# An antibody Fv against a Caldimicrobium Rieske domain

An arginine flanked by two glutamates marks the binding site on this Rieske domain-containing protein from Caldimicrobium. Here an antibody Fv is mutated in steps, each compared with the running best. All structures and effects on binding come from a model's predictions, not from measurement.

Target: MKRRDFLKFLGFFSIGFFGFLGLQNLAYLSRPAPKKIFLSKSDLEKIKTLYLGEDFILVKKEIGYLSFSRRCPHLGCKLNFDPERELIVCPCHQSKFTLQGKFLEGPAKKDLRKIPSKLKDEGLEVELT

Starting Fv: VH: QVQLQESGPGLVAPSQSLSITCTVSGFSLSDAKVNWVRQPPGKGLEWLGMIKDDGTTYYNSALKSRLSISKDNSKSQVFLKMNSLHTDDTARYYCARRYSGTMAYWGQGTTLTVSS VL: DIVLTQSPASLSASVGETVTITCRASGNINNRLAWYQQKQGKSPQLLVYYARILWDGVPSRFSGSGSGTQYSLKINSLQPDDFGSYYCQHNNNYPQTFGGGTKLEIK

Predicted complex (target, then binder):
Amino acid sequence: MKRRDFLKFLGFFSIGFFGFLGLQNLAYLSRPAPKKIFLSKSDLEKIKTLYLGEDFILVKKEIGYLSFSRRCPHLGCKLNFDPERELIVCPCHQSKFTLQGKFLEGPAKKDLRKIPSKLKDEGLEVELT
Amino acid sequence: QVQLQESGPGLVAPSQSLSITCTVSGFSLSDAKVNWVRQPPGKGLEWLGMIKDDGTTYYNSALKSRLSISKDNSKSQVFLKMNSLHTDDTARYYCARRYSGTMAYWGQGTTLTVSS
Amino acid sequence: DIVLTQSPASLSASVGETVTITCRASGNINNRLAWYQQKQGKSPQLLVYYARILWDGVPSRFSGSGSGTQYSLKINSLQPDDFGSYYCQHNNNYPQTFGGGTKLEIK
């Protein structure tokens, strides 16, 4: 194999490799960013048993918080809270869930979807996916 | 970080009255329901009553005429009062916070002895 | 008032055995039943609520079951730390009575 042919061969593979890496970076950068919501320390201090956000629920624990989708696993209705029974309730078809997000009864037949959250010194970050 | 602690007189004569204080931390009494439970020596648990977040109370049917539960939200204190004590009121007295419909958090309890 | 009857009142078992404790209600309590563990000289600890749901941090060898008036607590593969007393309690209505208890002793 001539030296010139070998150098052409290496150049061809280098262009293909960096082209592939470039396409992977462009695909990664163009994907939608997760929506993030932040609750300050003062916001968190106002929470009694739970907080009903537009698309999420925060439940106050002994230490920290649990966060769930506010959409019922059945048909996506907005979930509400029954303060007497301390249950998360779907108003559409009466599915019920515990404060730990566990399915109790009704047509949903699934636990609430957990949403990532991170407790920081200045508050709580919730990542809607 | 949720904590409940009972304090009381320890020893009381028959026919007198009991007052036990439950001091709480890590939660607000304006948001919480607190139960009282007792346990005589070597015996089972007996539910005494509950105070709700709005101040509504419920009592053990057999003890209702002798019991009073109250609270002071600003002091983080719940009070159990019992009149006309008998020797069979000798027990360990607990307060417990209701969470998810059940008593998830308990104090260590305080012992009351009623002795003639 | 709802009366809860636990069986047995006392039980001896060895480490590694599986035991079942029952709780019978005098009326339908609609799965609103809790199980508590109490070790000698300690406060009660919640194990199971709504008849079948484990409280946070409770080992999976504990399980609750039942409906209506008949409920059970099962403990698989007993550990030394599981010996003590067990109580059921309902929260369907007031008063929220306890069962009489079951003492689980090492054989």
């Amino acid at each position: 194999m001539k030296r010139r042919d070998f150098l052409k061969f290496l150049g061809f593979f280098s262009i293909g490799f960096f082209g592939f890496l470039g396409l992977q970076n462009l695909a990664y950068l163009s994907r939608p960013a997760p929506k993030k919501i932040f609750l300050s320390k003062s916001d968190l201090e106002k929470i009694k048993t739970l907080y009903l956000g537009e698309d999420f629920i925060l439940v106050k624990k002994e230490i920290g918080y649990l966060s769930f989708s506010r959409r019922c696993p059945h048909l996506g209705c907005k979930l509400n809270f029954d303060p007497e029974r301390e249950l998360i309730v779907c108003p559409c078809h009466q599915s019920k869930f515990t404060l730990q997000g566990k399915f109790l009864e009704g047509p949903a037949k699934k636990d609430l979807r957990k949403i990532p959250s991170k407790l920081k010194d200045e508050g709580l970050e919730v990542e809607l996916t | 970080q949720v904590q409940l602690q009972e304090s009381g007189p320890g020893l009381v004569a028959p026919s007198q009255s009991l007052s036990i204080t439950c001091t709480v931390s890590g939660f607000s009494l304006s948001d919480a329901k607190v139960n009282w439970v007792r346990q005589p020596p070597g015996k089972g648990l007996e539910w005494l009553g509950m105070i709700k977040d709005d101040g509504t109370t419920y009592y053990n049917s057999a003890l209702k005429s002798r019991l009073s539960i109250s609270k002071d939200n600003s002091k983080s204190q719940v009070f159990l009062k019992m009149n006309s004590l008998h020797t069979d009121d000798t027990a360990r007295y607990y307060c417990a916070r209701r969470y998810s419909g059940t008593m998830a958090y308990w104090g260590q309890g305080t012992t009351l002895t009623v002795s003639s | 008032d709802i009366v809860l009857t636990q069986s047995p009142a006392s039980l001896s078992a060895s480490v590694g055995e599986t035991v079942t404790i029952t709780c019978r209600a005098s009326g339908n309590i609609n799965n609103r039943l809790a199980w508590y563990q109490q070790k000698q000289g300690k406060s009660p600890q919640l194990l199971v609520y709504y008849a079948r749901i484990l409280w946070d941090g409770v080992p999976s060898r504990f399980s609750g079951s039942g409906s209506g008036t008949q409920y059970s607590l099962k403990i698989n593969s007993l550990q030394p730390d599981d010996f003590g007393s067990y109580y059921c309690q309902h929260n369907n209505n007031y008063p929220q009575t306890f069962g009489g208890g079951t003492k689980l002793e090492i054989k």

H: and L: denote the heavy and light chains, and unprefixed residues belong to the target. Numbering is sequential along each chain.

## CDR-H3 and its surroundings

Step 1 mutates H:Tyr105, which rests against Glu62, to Arg. Predicted affinity is essentially unchanged, and the tyrosine stays. The arginine keeps the packing and adds a salt bridge to Glu62, while H:Lys33 replaces H:Arg98 as the partner of Glu86. The cost of desolvating the new charge may offset its pairing.

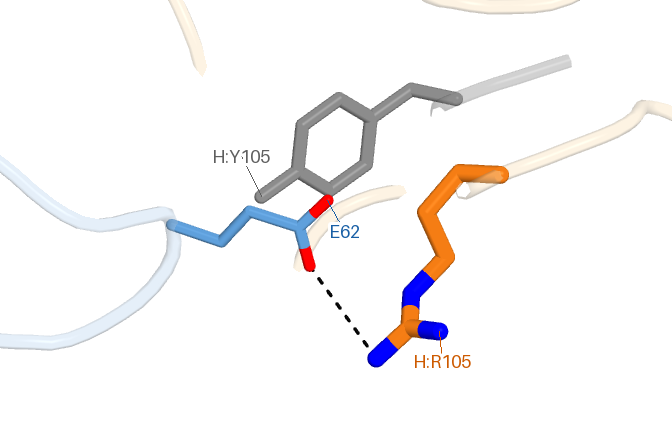
H:Tyr105 to Arg beside Glu62, with the old side chain gray, the new one orange and the target blue. Throughout, dashed lines are the polar contacts of just the one model drawn; the text goes by what most predictions agree on, which may be fewer bonds.

Step 2 changes H:Ser100, which only grazes Glu86 and Leu99, to Asp. The predicted effect is strongly positive, making this the running best. H:Asp100 packs against Thr98 and Leu99, accepts a hydrogen bond from the Leu99 backbone and bonds to Glu86 through its own backbone. This probably anchors CDR-H3, outweighing the loss of the H:Arg98 salt bridge to Glu86.

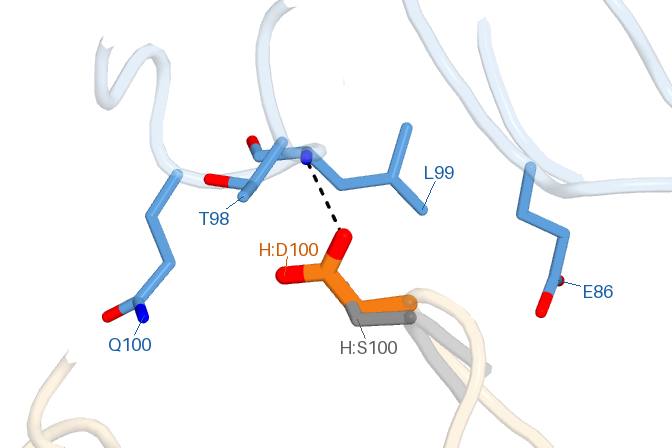
H:Ser100 to Asp, with Glu86, Thr98 and Leu99.

In step 3, H:Tyr99 to Arg replaces a residue that lies against Leu99 and hydrogen-bonds to the Lys60 backbone. The variant is predicted to bind far worse. Arginine keeps these contacts, but H:Gly101 loses its backbone bond to Glu86. The aromatic ring may support the loop better than a flexible, charged chain.

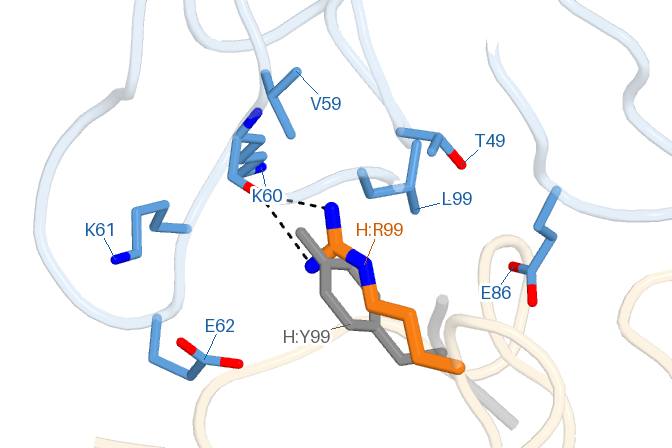
H:Tyr99 to Arg, with Lys60, Glu86 and Leu99.

Step 4 combines H:Gly101 to Thr, H:Tyr105 to Arg, L:Asn92 to Ile and L:Tyr94 to Arg. The glycine backbone bonds to Glu86, H:Tyr105 meets Glu62, and the light-chain residues brush Arg85 and Glu84, respectively. Predicted affinity falls sharply. H:Arg105 again pairs with Glu62, but neither new light-chain residue holds a contact. H:Thr101 and H:Asp100 lack the backbone bonds to Glu86, and H:Tyr99 lets go of Lys60. A displaced CDR-H3 is a plausible cause, though no mutation is isolated.

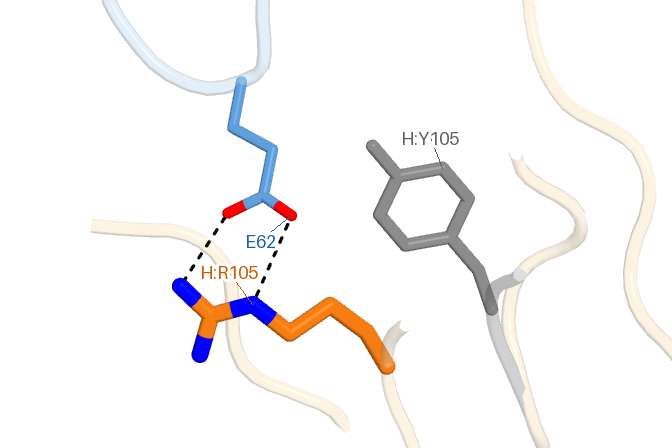
H:Tyr105 to Arg, with Glu62.

## Across the heavy- and light-chain contacts

The mutations in step 5 are H:Lys33 to Asp, H:Tyr105 to His, L:Arg52 to Phe and L:Asn91 to Tyr. H:Lys33 skims Pro83 and Glu84, H:Tyr105 meets Glu62, L:Arg52 bonds to the backbone of Phe103 and Leu104, and L:Asn91 grazes Arg85. The result is far inferior by the score, and the model cannot place the Fv reliably. Phenylalanine cannot donate the arginine's hydrogen bonds, and aspartate may repel Glu84, but either explanation is conjecture.

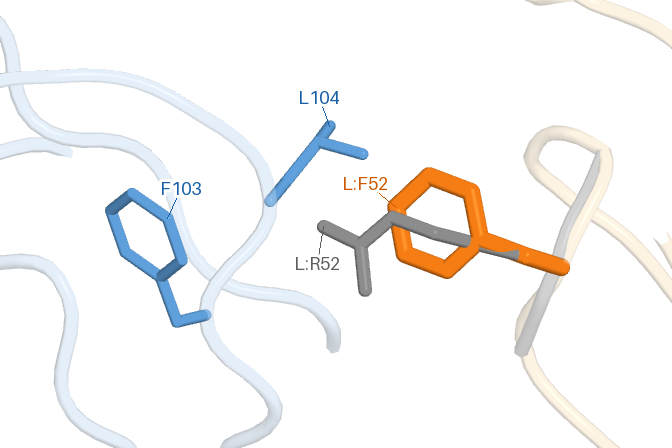
L:Arg52 to Phe, laid onto the earlier design's pose, with Phe103 and Leu104.

Step 6 introduces H:Lys33 to Glu, H:Lys52 to Arg, H:Asp100 to Tyr and L:Ile53 to Glu. Beforehand, H:Lys33 lies near Glu84, H:Lys52 pairs with it, H:Asp100 engages Glu86, Thr98 and Leu99, and L:Ile53 leans on Lys102. The predicted effect is strongly negative, with no dependable binding orientation. Tyrosine may be too large for the aspartate's niche, although the other mutations could also be responsible.

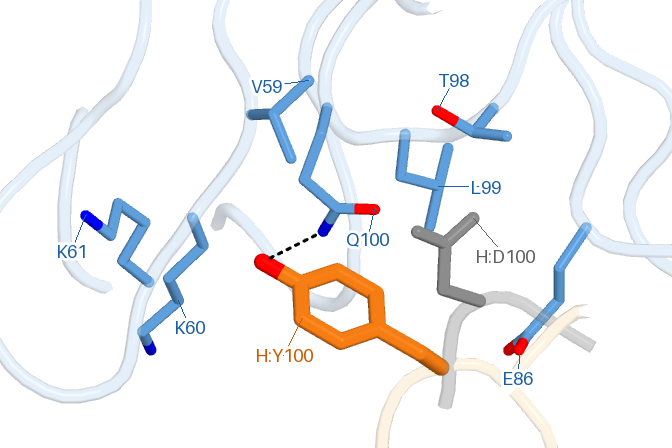
H:Asp100 to Tyr, with Glu86, Thr98 and Leu99.

Step 7 makes H:Lys33 to Pro, H:Arg98 to Phe, H:Asp100 to Val and L:Tyr49 to Arg. H:Lys33 and H:Arg98 lightly touch the Glu84 region, H:Asp100 holds Glu86, Thr98 and Leu99, and L:Tyr49 contacts Thr98 and Gln100. This Fv is predicted to bind much worse, and its position is uncertain. Valine's side chain cannot accept a hydrogen bond from Leu99, one possible cause among several.

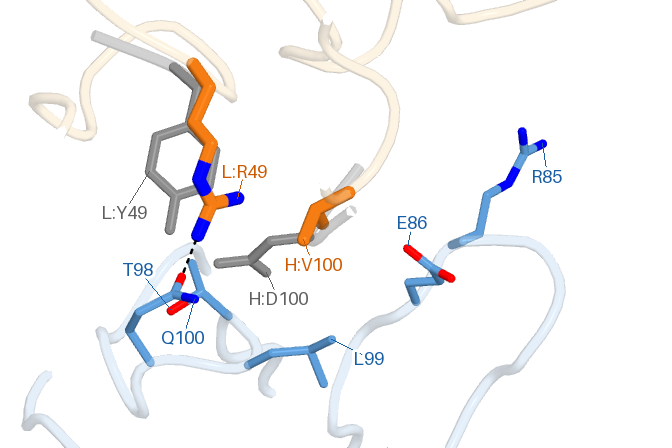
H:Asp100 to Val and L:Tyr49 to Arg, with Thr98, Leu99 and Gln100.

## Around Arg85

Step 8 brings together H:Ser28 to Leu, H:Gly101 to Tyr, L:Asn92 to Asp and L:Gln96 to Trp. The glycine backbone bonds to Glu86 and the asparagine brushes Arg85, while the others have no stable contact. Predicted affinity rises, and all four mutations enter the running best. H:Tyr101 keeps the backbone bond and packs against Glu84 and Arg85, L:Asp92 forms a salt bridge with Arg85, and H:Arg98 pairs with Glu84 and Glu86. H:Leu28 and L:Trp96 remain out of steady contact. Covering Arg85 and matching its charge probably helps, but the contributions cannot be separated.

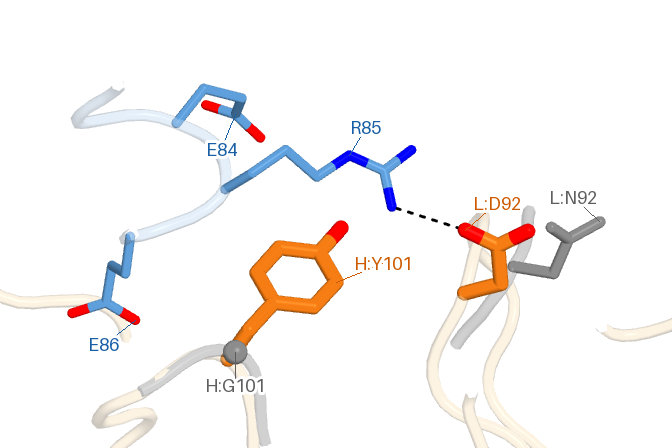
H:Gly101 to Tyr and L:Asn92 to Asp, with Glu84, Arg85 and Glu86.

Step 9 comprises H:Tyr99 to Gly, L:Tyr49 to Asp, L:Tyr50 to Arg and L:Asp92 to Asn. Between them the tyrosines contact Lys60, Thr98, Leu99, Gln100 and Leu104, and the aspartate pairs with Arg85. By the score the variant is greatly inferior, and no trustworthy complex emerges. Removing so much aromatic surface along with a charge pair likely leaves too little to hold the Fv.

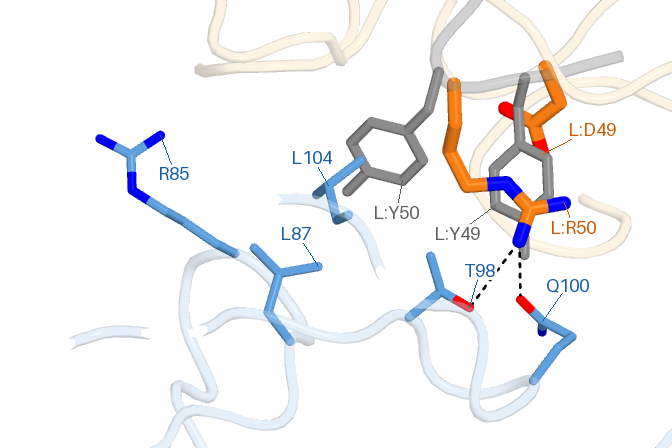
L:Tyr50 to Arg and L:Tyr49 to Asp, with Thr98, Gln100 and Leu104.

Step 10 is H:Tyr101 to Phe alone, at a residue that covers Glu84 and Arg85 and bonds to Glu86 through its backbone. Predicted affinity falls steeply. Phenylalanine retains only the packing on Arg85, while H:Arg98 loses Glu84 and L:Asn93 loses a hydrogen bond to Arg85. Since glycine is tolerated here, the hydroxyl is not required in itself. A wholly nonpolar ring may instead sit poorly among these charges and shift the backbone.

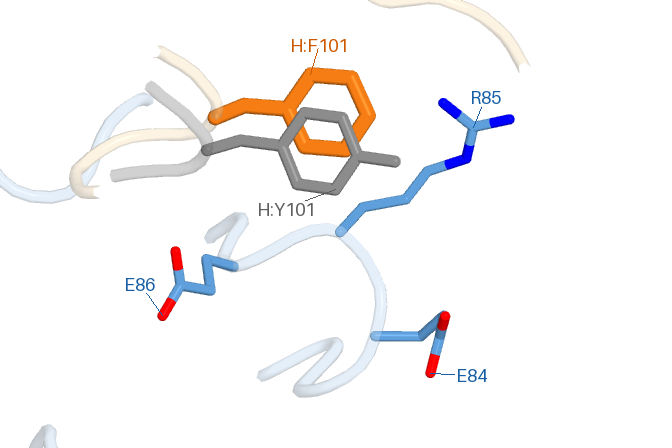
H:Tyr101 to Phe, with Glu84, Arg85 and Glu86.

## CDR-L2 and other contact loops

Step 11 applies H:Lys52 to Asn, L:Asn30 to Lys, L:Leu54 to His and L:Asp56 to Tyr. H:Lys52 pairs with Glu84, L:Asp56 pairs with Lys61, the backbones of L:Leu54 and L:Asp56 bond to Gln100, and L:Asn30 has no lasting contact. The variant is predicted to bind better and becomes the running best. L:Tyr56 lies against Lys61 and Gln100, L:His54 keeps the backbone bond, and L:Ile53 now reaches Leu104. H:Asn52 only grazes Glu84, and L:Lys30 stays free. Broader CDR-L2 packing may more than repay the salt bridges lost to Lys61 and Glu84.

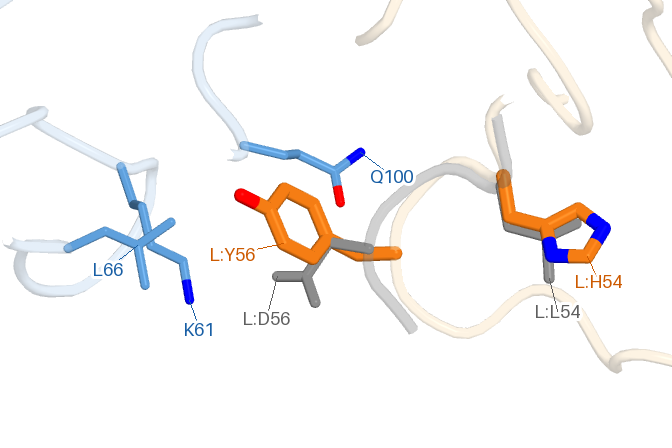
L:Asp56 to Tyr and L:Leu54 to His, with Lys61 and Gln100.

Step 12 pairs L:Arg52 to His with three reversions: H:Tyr101 to Gly, L:His54 to Leu and L:Tyr56 to Asp. The outgoing residues contact, in order, the Phe103 and Leu104 backbone, Arg85 and Glu86, Gln100, and Lys61 and Gln100. The predicted effect is negative. H:Gly101 still bonds to Glu86 and L:Asp56 regains Lys61, but L:His52 and L:Leu54 make only glancing contact. Lost aromatic packing and CDR-L2 hydrogen bonds probably both contribute.

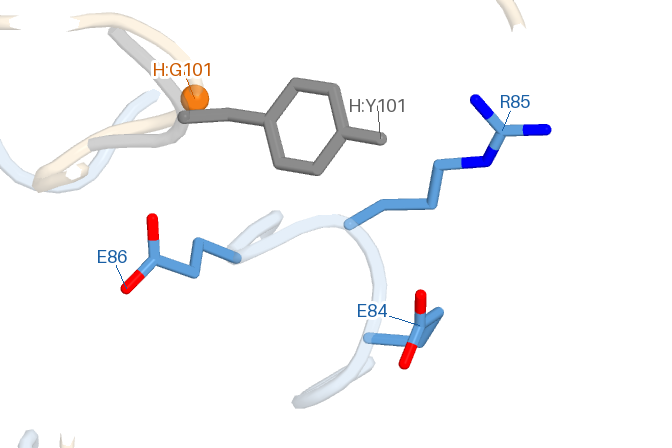
H:Tyr101 to Gly, with Glu84, Arg85 and Glu86.

In step 13, L:Tyr56 to Phe alters the ring resting on Lys61 and Gln100. The two designs are about level by the score, so tyrosine is retained. Phenylalanine packs against Gln100 alone, suggesting that the hydroxyl and the Lys61 contact add little.

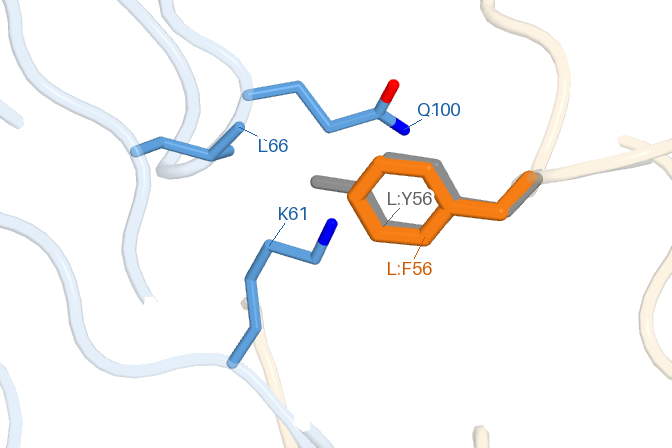
L:Tyr56 to Phe, with Lys61 and Gln100.

Step 14 consists of H:Asn52 to Lys, H:Tyr101 to Gly, L:Tyr56 to Asp and L:Asp92 to Tyr. H:Asn52 brushes Glu84, H:Tyr101 contacts Arg85 and Glu86, L:Tyr56 covers Lys61 and Gln100, and L:Asp92 pairs with Arg85. Predicted affinity falls. Salt bridges to Glu84 and Lys61 return, but Arg85 loses its ring packing, its charge partner and its bond to L:Asn93. The restored pairs apparently do not compensate.

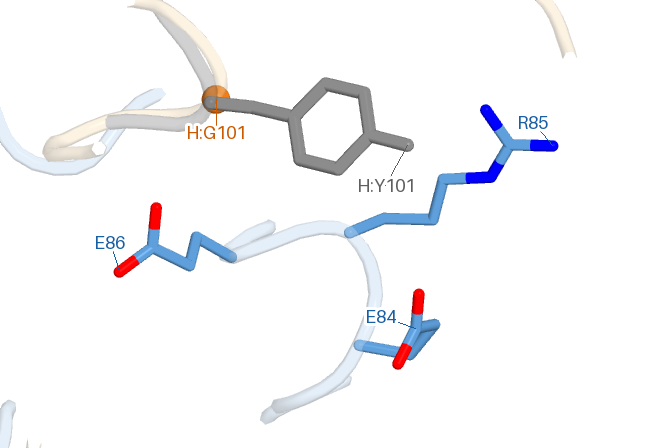
H:Tyr101 to Gly beside Glu84, Arg85 and Glu86.

Step 15 makes H:Asp100 to Thr, L:Arg52 to Lys, L:Ile53 to Met and L:Asp92 to Leu. H:Asp100 holds Glu86, Thr98 and Leu99, the CDR-L2 residues span Lys102 to Leu104, and L:Asp92 pairs with Arg85. The variant is predicted to bind far worse and has no well-defined placement, so contacts cannot explain the loss. Altering several polar anchors at once is a possible reason.

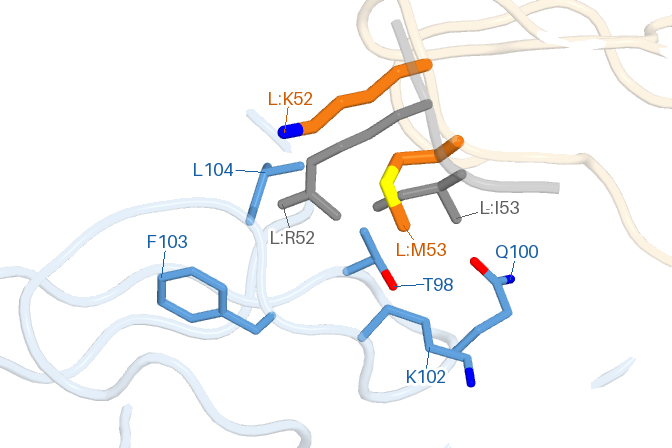
L:Ile53 to Met and L:Arg52 to Lys, with Lys102, Phe103 and Leu104.

## The whole interface

The best design comes from step 11 and carries the mutations of steps 2, 8 and 11. It is predicted to bind far better than the starting Fv, with a confidently modelled interface.

Final Fv: VH: QVQLQESGPGLVAPSQSLSITCTVSGFLLSDAKVNWVRQPPGKGLEWLGMINDDGTTYYNSALKSRLSISKDNSKSQVFLKMNSLHTDDTARYYCARRYDYTMAYWGQGTTLTVSS VL: DIVLTQSPASLSASVGETVTITCRASGNIKNRLAWYQQKQGKSPQLLVYYARIHWYGVPSRFSGSGSGTQYSLKINSLQPDDFGSYYCQHNDNYPWTFGGGTKLEIK

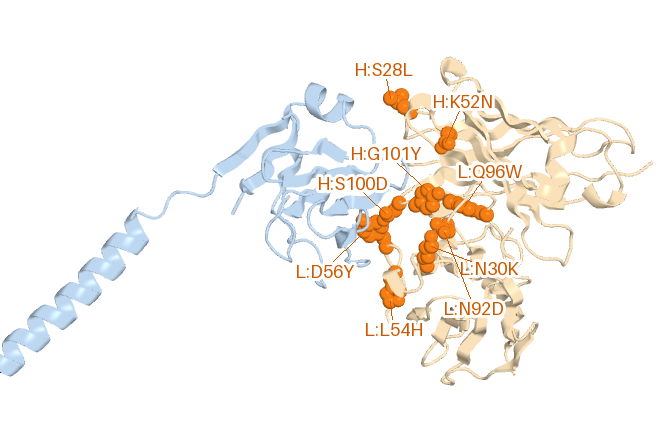
The final complex, with the target pale blue, the binder pale orange and side chains that differ from the start as orange spheres.

## What the target wants

The predictions favor a CDR-H3 that spans Lys60, Glu86 and Leu99, with tyrosine at H:99, aspartate at H:100 to accept a bond from the Leu99 backbone, and tyrosine at H:101 over Arg85. Single mutations support each choice. Backbone bonds from H:100 and H:101 to Glu86 accompany the better designs.

Evidence from combined mutations also favors aspartate at L:92 opposite Arg85, arginine at L:52 for the Phe103 and Leu104 backbone, and tyrosines at L:49 and L:50 along Thr98, Gln100 and Leu104. At L:56, tyrosine and phenylalanine serve about equally against Gln100.

The predictions disfavor arginine at H:99, phenylalanine at H:101 and combinations that replace H:Asp100. Salt bridges to Lys61, Glu62 or Glu84 bring no evident predicted gain when they come at the expense of aromatic residues.